Biochemist: The target is phage tail assembly chaperone G from Staphylococcaceae.

Target sequence: MSKSITLTNQNGEQKRYHRNNIKGRQAKKGVRLSLRISALSQSTRPEDIEKVEDYLDQAEEFIVKDLYGNQFTMDEFLDGIDGNNYLEFLMLQLTGSDEDAGKGL

Starting minibinder: SEAMFTRRTEILEEQAEHIDPSLPKLYRLTKGIQRLLRAAEAARASPALLRRIRKLRAKVNVMVLEFLPKEDAANGGNPAANN

Backbone model:
């Protein structure tokens, strides 16, 4: 089964989108973004914390454009995910894990 | 148990100290530390142990930031102004 994402539109309708299995280049970029976001968000340096937003923007763009090939727009992505689980959802997409139960190493 | 979390912390500290950095190794190390921290927090480990684990996490986060390319390196565009 390929990777997928489910987004809820303004009418409450859920749409599921699929992507092929990620390639090594995509997996590497996803891991790099995940590590940067985690490390910067946990830093005590103010300049690192400010960069978190930039890398979050990059992660969102990577998911919409590179991973899912613009099957949905950025607005559809950002408005279609649950805000209470935004970061968790983003990180799961970045590492190439689908909805598998929290697999770490 | 507190002893188990302490031993796991020591193992990860030694791995961090002797790591030859690579993306897979840093990823595994970061994930291992975060998993340990969540388990220790859920088990209400001592504040001293939690501080030790968080210090290890901060140390590894610095390694990660030094290992990955910096996106803002272009800000050094005025080297002549310092001359």
């Amino acid at each position: 089964m390929s990777k997928s994402i489910t987004l809820t539109n303004q009418n409450g309708e859920q749409k599921r989108y699929h992507r092929n299995n990620i390639k090594g280049r995509q997996a590497k970029k996803g891991v790099r973004l995940s590590l940067r976001i985690s490390a910067l968000s946990q830093s005590t340096r103010p300049e690192d914390i400010e960069k978190v937003e930039d890398y979050l923007d990059q992660a969102e763009e990577f998911i919409v454009k590179d991973l899912y090939g613009n099957q949905f727009t950025m607005d559809e992505f950002l408005d279609g995910i649950d805000g209470n689980n935004y970061l968790e959802f983003l990180m799961l997409q970045l590492t190439g894990s689908d909805e598998d139960a929290g697999k770490g190493l | 148990s507190e002893a188990m979390f302490t031993r796991r912390t020591e193992i990860l500290e030694e791995q961090a100290e002797h790591i030859d950095p690579s993306l897979p190794k840093l990823y595994r190390l970061t994930k291992g530390i975060q998993r340990l921290l969540r388990a220790a927090e859920a088990a209400r480990a001592s504040p001293a142990l939690l501080r030790r684990i968080r210090k290890l996490r901060a140390k590894v986060n610095v390694m990660v930031l030094e290992f990955l390319p910096k996106e803002d390196a272009a800000n050094g565009g005025n080297p002549a102004a310092n001359n």

Structural biologist: All structures and binding effects here are computed predictions, not measurements.

Biochemist: What does T30→S do in the binder's second helix?

Structural biologist: It ranks lower than the start. T30 rests against target L35, and with serine the binder cannot be placed reliably. Threonine's methyl group probably supplies useful nonpolar contact.

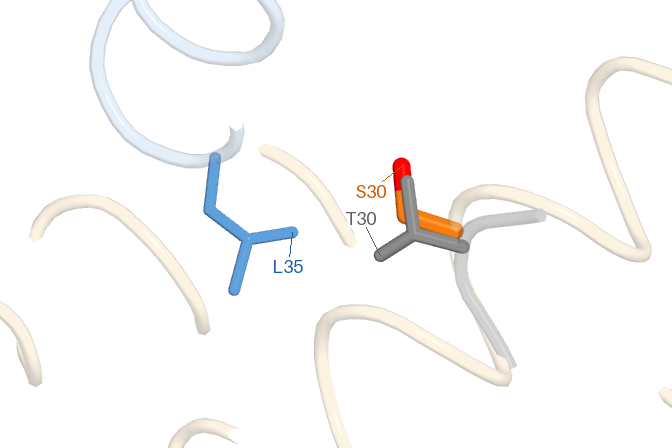
T30→S is overlaid on the earlier pose near target L35, with the old side chain gray, the new one orange and target residues blue. Each close-up shows one of several predicted models, with close polar atoms joined by dashes; the description keeps to bonds found in a majority of the models.

Biochemist: And L68→W, in the third helix?

Structural biologist: That variant ranks worse. L68 lies against target R32, L35 and R36, whereas tryptophan leaves the docking uncertain. Its rings may be too bulky there.

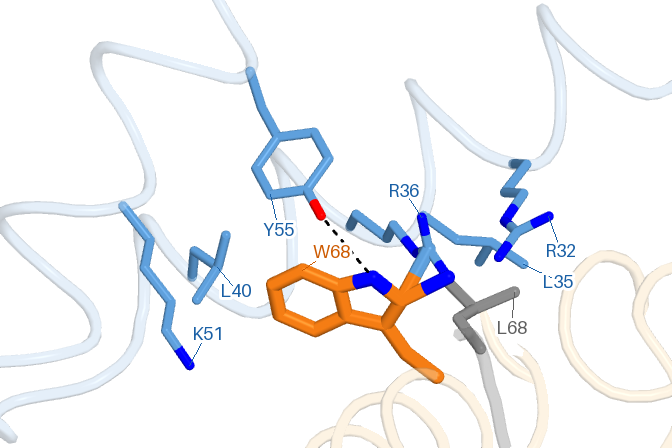
L68→W is shown with target R32, L35, R36, L40, K51 and Y55.

Biochemist: What about R28→Q in helix 2?

Structural biologist: It ranks about the same, so the start remains the working design. Neither side chain touches the target consistently, although binder L68 loses its contact with target R32.

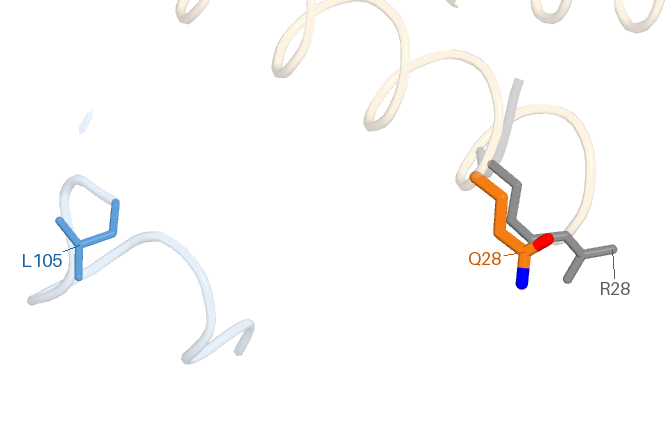
R28→Q is shown with target L105.

Biochemist: How does L65→A in helix 3 fare?

Structural biologist: It is inferior by the score. L65 covers target A39 and L40, and the alanine variant has no dependable placement. A lone methyl likely cannot reach across that hydrophobic patch.

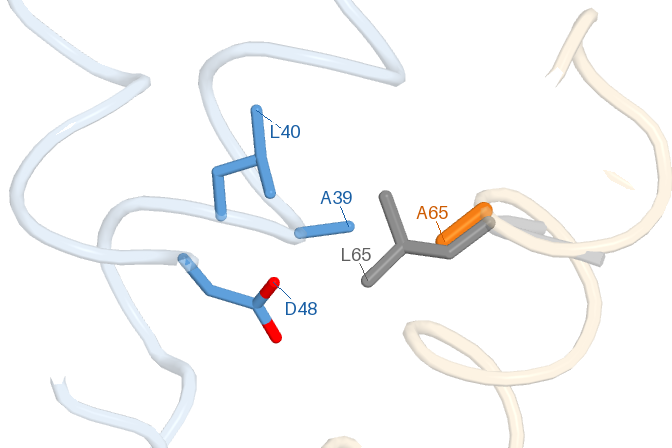
L65→A is overlaid on the earlier pose near target A39, L40 and D48.

Biochemist: Suppose helix 3 takes N61→E and V64→A together.

Structural biologist: The pair ranks lower. N61 touches target A39 and hydrogen-bonds to Q42, while V64 meets target L35 and A39. The variant's binding mode is uncertain, and either the added charge or the lost bulk could be responsible.

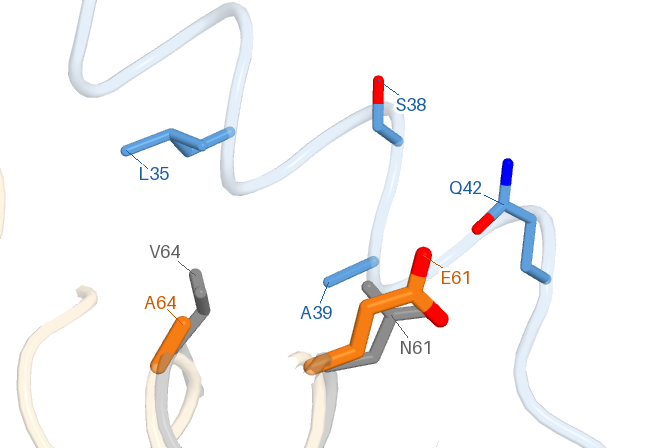
N61→E and V64→A are overlaid on the earlier pose near target L35, S38, A39 and Q42.

Biochemist: What about F5→L in helix 1 with V62→A in helix 3?

Structural biologist: This variant ranks higher, and both edits enter the working design. Neither position holds a steady target contact before or after, so direct contacts don't explain the gain. The binder shifts on the target, perhaps because its own helices settle differently.

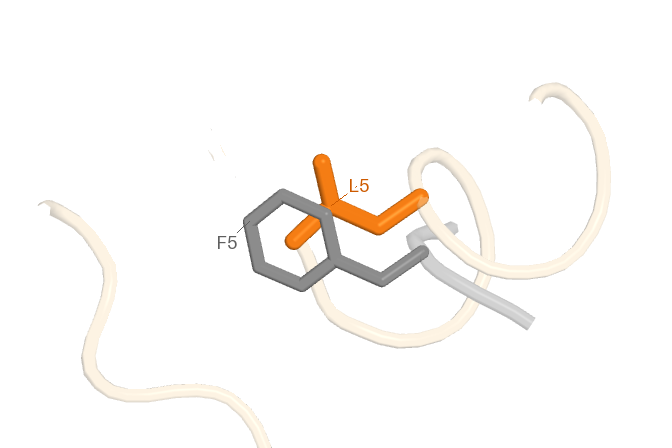
F5→L is shown, with no target residue near enough to draw.

Biochemist: From there, how do L65→V and D72→W in helix 3 do?

Structural biologist: They rank far worse. In the working design, L65 contacts target A39 and L40, and D72 forms salt bridges with target R32 and R36. The variant has no trustworthy placement. Shortening the leucine, removing the charge or both may be the cause.

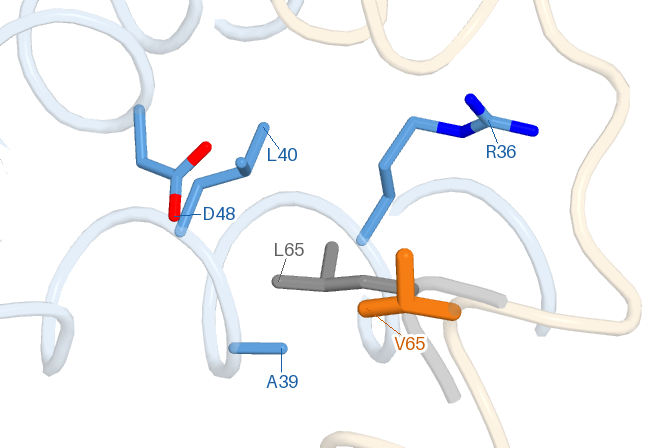
L65→V is overlaid on the earlier pose near target R36, A39, L40 and D48.

Biochemist: And P69→D in the same helix?

Structural biologist: It ranks far better and is carried forward. Proline only grazes target R36, while aspartate forms a salt bridge with it. The binder repositions, and its E71 loses a salt bridge to target K28. The new charge pair plausibly outweighs that loss, and replacing proline may also steady the helix.

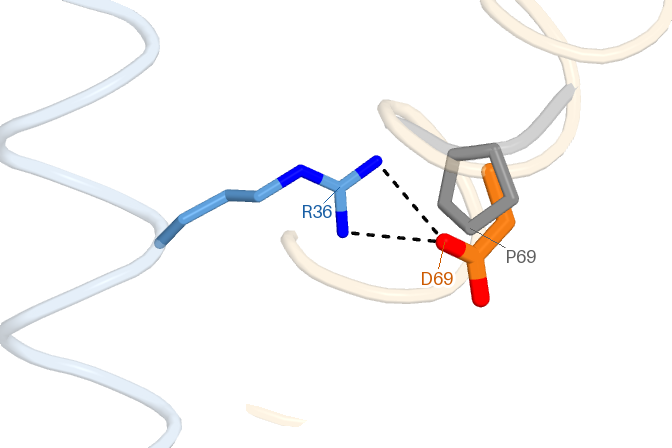
P69→D is shown with target R36.

Biochemist: What happens with V64→I and D72→Q, both in helix 3?

Structural biologist: The variant is far inferior by the score. Beforehand, V64 touches target L35 and D72 pairs with target R32 and R36; afterward, the docking is unreliable. Neutral glutamine cannot form those salt bridges, but isoleucine might also crowd the interface, so neither edit can be singled out.

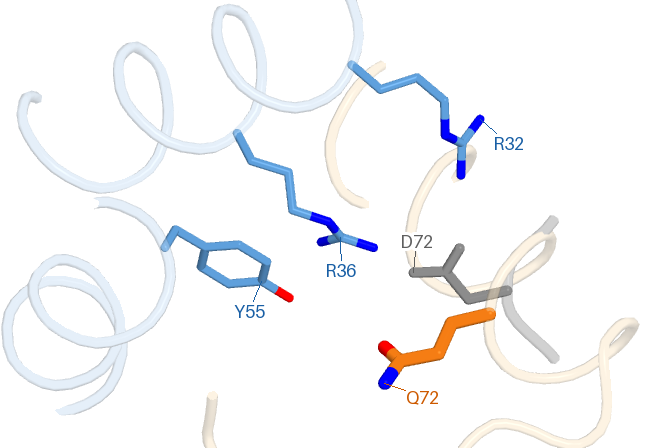
D72→Q is overlaid on the earlier pose near target R32, R36 and Y55.

Biochemist: How about R57→A in helix 3 with N83→Q in the tail loop?

Structural biologist: Together they rank lower. R57 leans on target Q42, and alanine keeps no stable contact. N83 only brushes target K29, whereas glutamine lies against it and adds a hydrogen bond. That gain apparently fails to compensate.

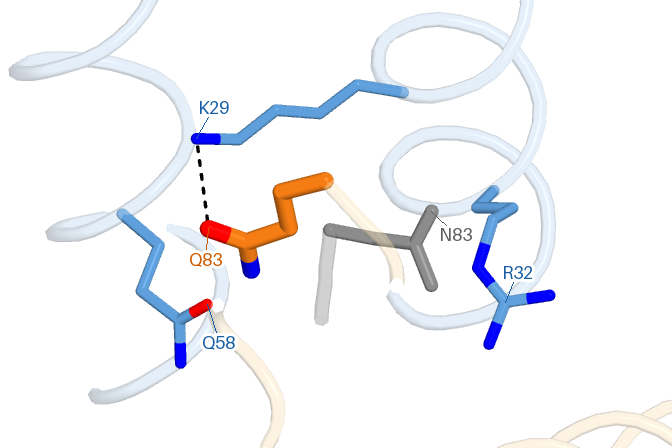
N83→Q is shown with target K29, R32 and Q58.

Biochemist: What does L68→V do in helix 3?

Structural biologist: It ranks far lower. Like leucine, valine touches target R32 and R36 and keeps a backbone hydrogen bond with R36, so the contacts alone don't explain it. The binder does shift. Valine is shorter and less favorable in helices, and given the tryptophan result, leucine's particular shape seems to matter.

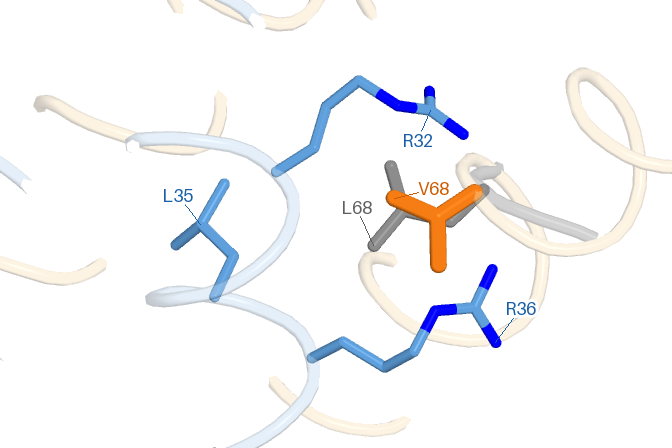
L68→V is shown with target R32, L35 and R36.

Biochemist: And R57→A by itself?

Structural biologist: It ranks worse than the working design. The contact with target Q42 again disappears, now with no accompanying edit, which suggests that arginine's long reach is useful there.

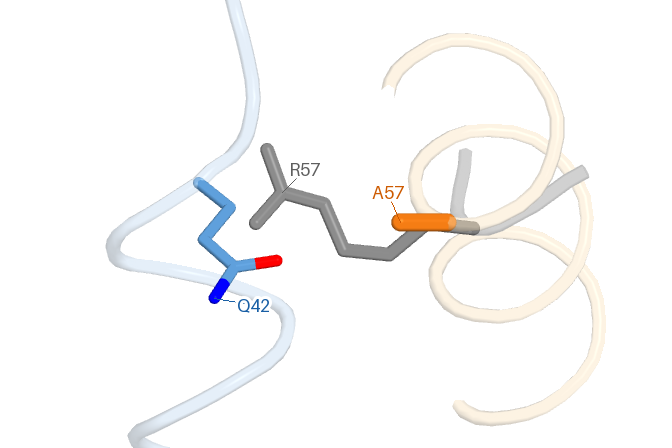
R57→A is shown with target Q42.

Biochemist: What comes of F67→G in helix 3?

Structural biologist: By the score, it is far inferior. F67 makes only glancing contact with target R32, and glycine makes none that lasts. Elsewhere, binder L23 loses target K28 and R32, and binder Y27 loses target T95. The ring may brace helix 2 against the target, or flexible glycine may weaken helix 3.

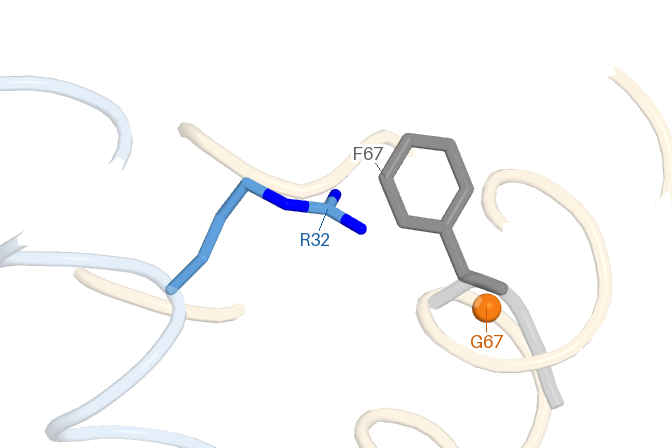
F67→G is shown with target R32.

Biochemist: Suppose that helix takes V64→Y and L68→D.

Structural biologist: That ranks far worse. Tyrosine keeps valine's contact with target L35, reaches R36 and hydrogen-bonds to the backbone of R32. Where leucine lay against target R32 and R36, aspartate forms salt bridges with both, and the backbone hydrogen bond moves from R36 to R32. Binder L65 also gains target R36, while binder E71 loses its salt bridge to R32. These contacts don't readily explain the drop, though burying polar groups in place of hydrophobic ones may be costly.

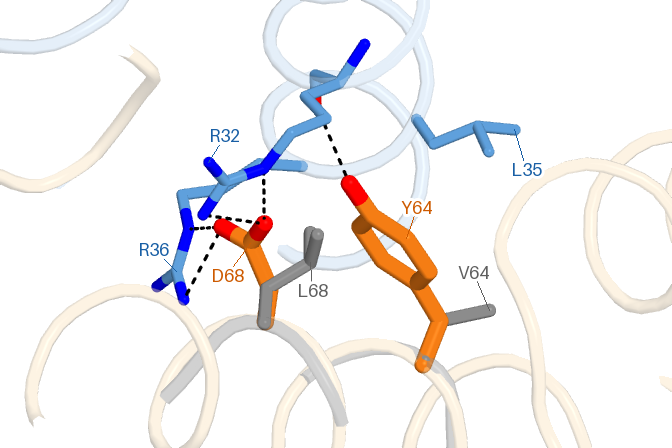
V64→Y and L68→D are shown with target R32, L35 and R36.

Biochemist: What about N61→V in helix 3 with P79→W in the tail loop?

Structural biologist: The variant ranks lower. Valine retains target A39 but loses asparagine's hydrogen bond to Q42. Proline skims target Q58, while tryptophan spreads over K29, L33 and Q58. The binder moves, bringing its V64 against target A39. The lost hydrogen bond may matter more than the added packing, but the edits aren't separated.

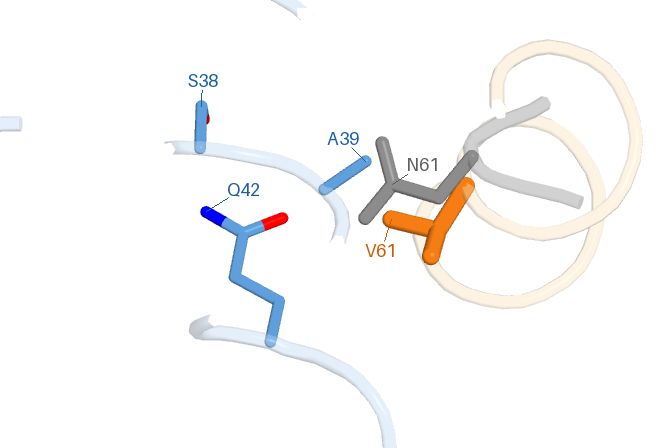
N61→V is shown with target S38, A39 and Q42.

Biochemist: And L5→F in helix 1 with A80→K in the tail loop?

Structural biologist: They rank about level with the working design, which stays unchanged. Neither position engages the target steadily, before or after. Restoring phenylalanine with little effect hints that V62→A drove the earlier gain, although no variant isolates it.

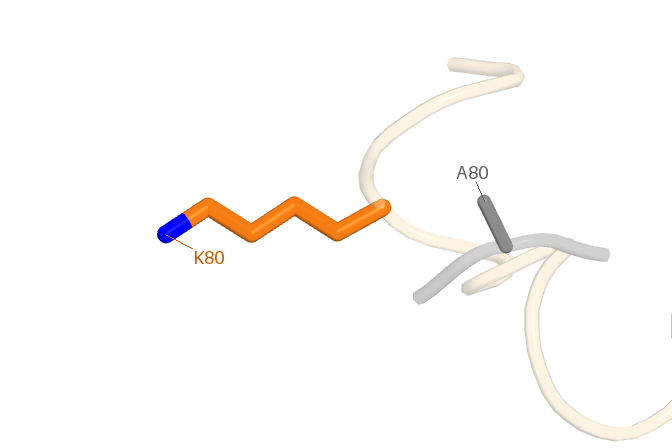
A80→K is shown with the old binder overlaid on the new pose and no target residue near enough to draw.

Biochemist: Which design is best overall?

Structural biologist: The one carrying F5→L, V62→A and P69→D, which ranks far better than the start and has a confidently predicted interface.

Final sequence: SEAMLTRRTEILEEQAEHIDPSLPKLYRLTKGIQRLLRAAEAARASPALLRRIRKLRAKVNAMVLEFLDKEDAANGGNPAANN

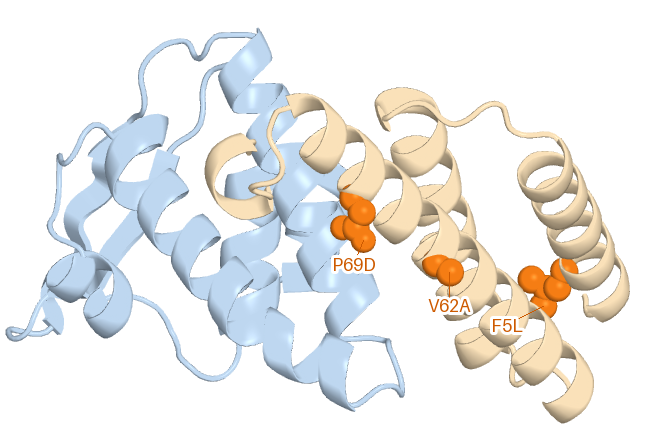
The whole final complex shows the target in pale blue, the binder in pale orange and side chains that differ from the start as orange spheres.

Biochemist: So what does this target want from a binder?

Structural biologist: The predictions favor a hydrophobic face on two helices, bordered by complementary charges. On binder helix 2, L23 meets target K28, V31 and R32; Y27 meets target V31, L35 and T95; and T30 meets target L35. On helix 3, moderately sized nonpolar side chains suit the surface: V64 against target L35, L65 against target A39 and L40, and L68 against target R32 and R36.

Those two arginines also favor acidic partners, with binder D69 pairing with R36, E71 with R32, and D72 with both. Of these, D69 has the clearest support, from a single edit. Binder K31 pairs with target E99, while target Q42 is served by the binder's long R57 and hydrogen-bonding N61.

The predictions argue against trimming binder T30, R57 or L65, replacing L68 with tryptophan or valine, or putting glycine at F67. Removing the charge at D72, replacing N61 or V64, and making position 68 acidic also look unfavorable, though only paired edits show this. Extra contacts, including those from the tail, do not by themselves mean better predicted binding.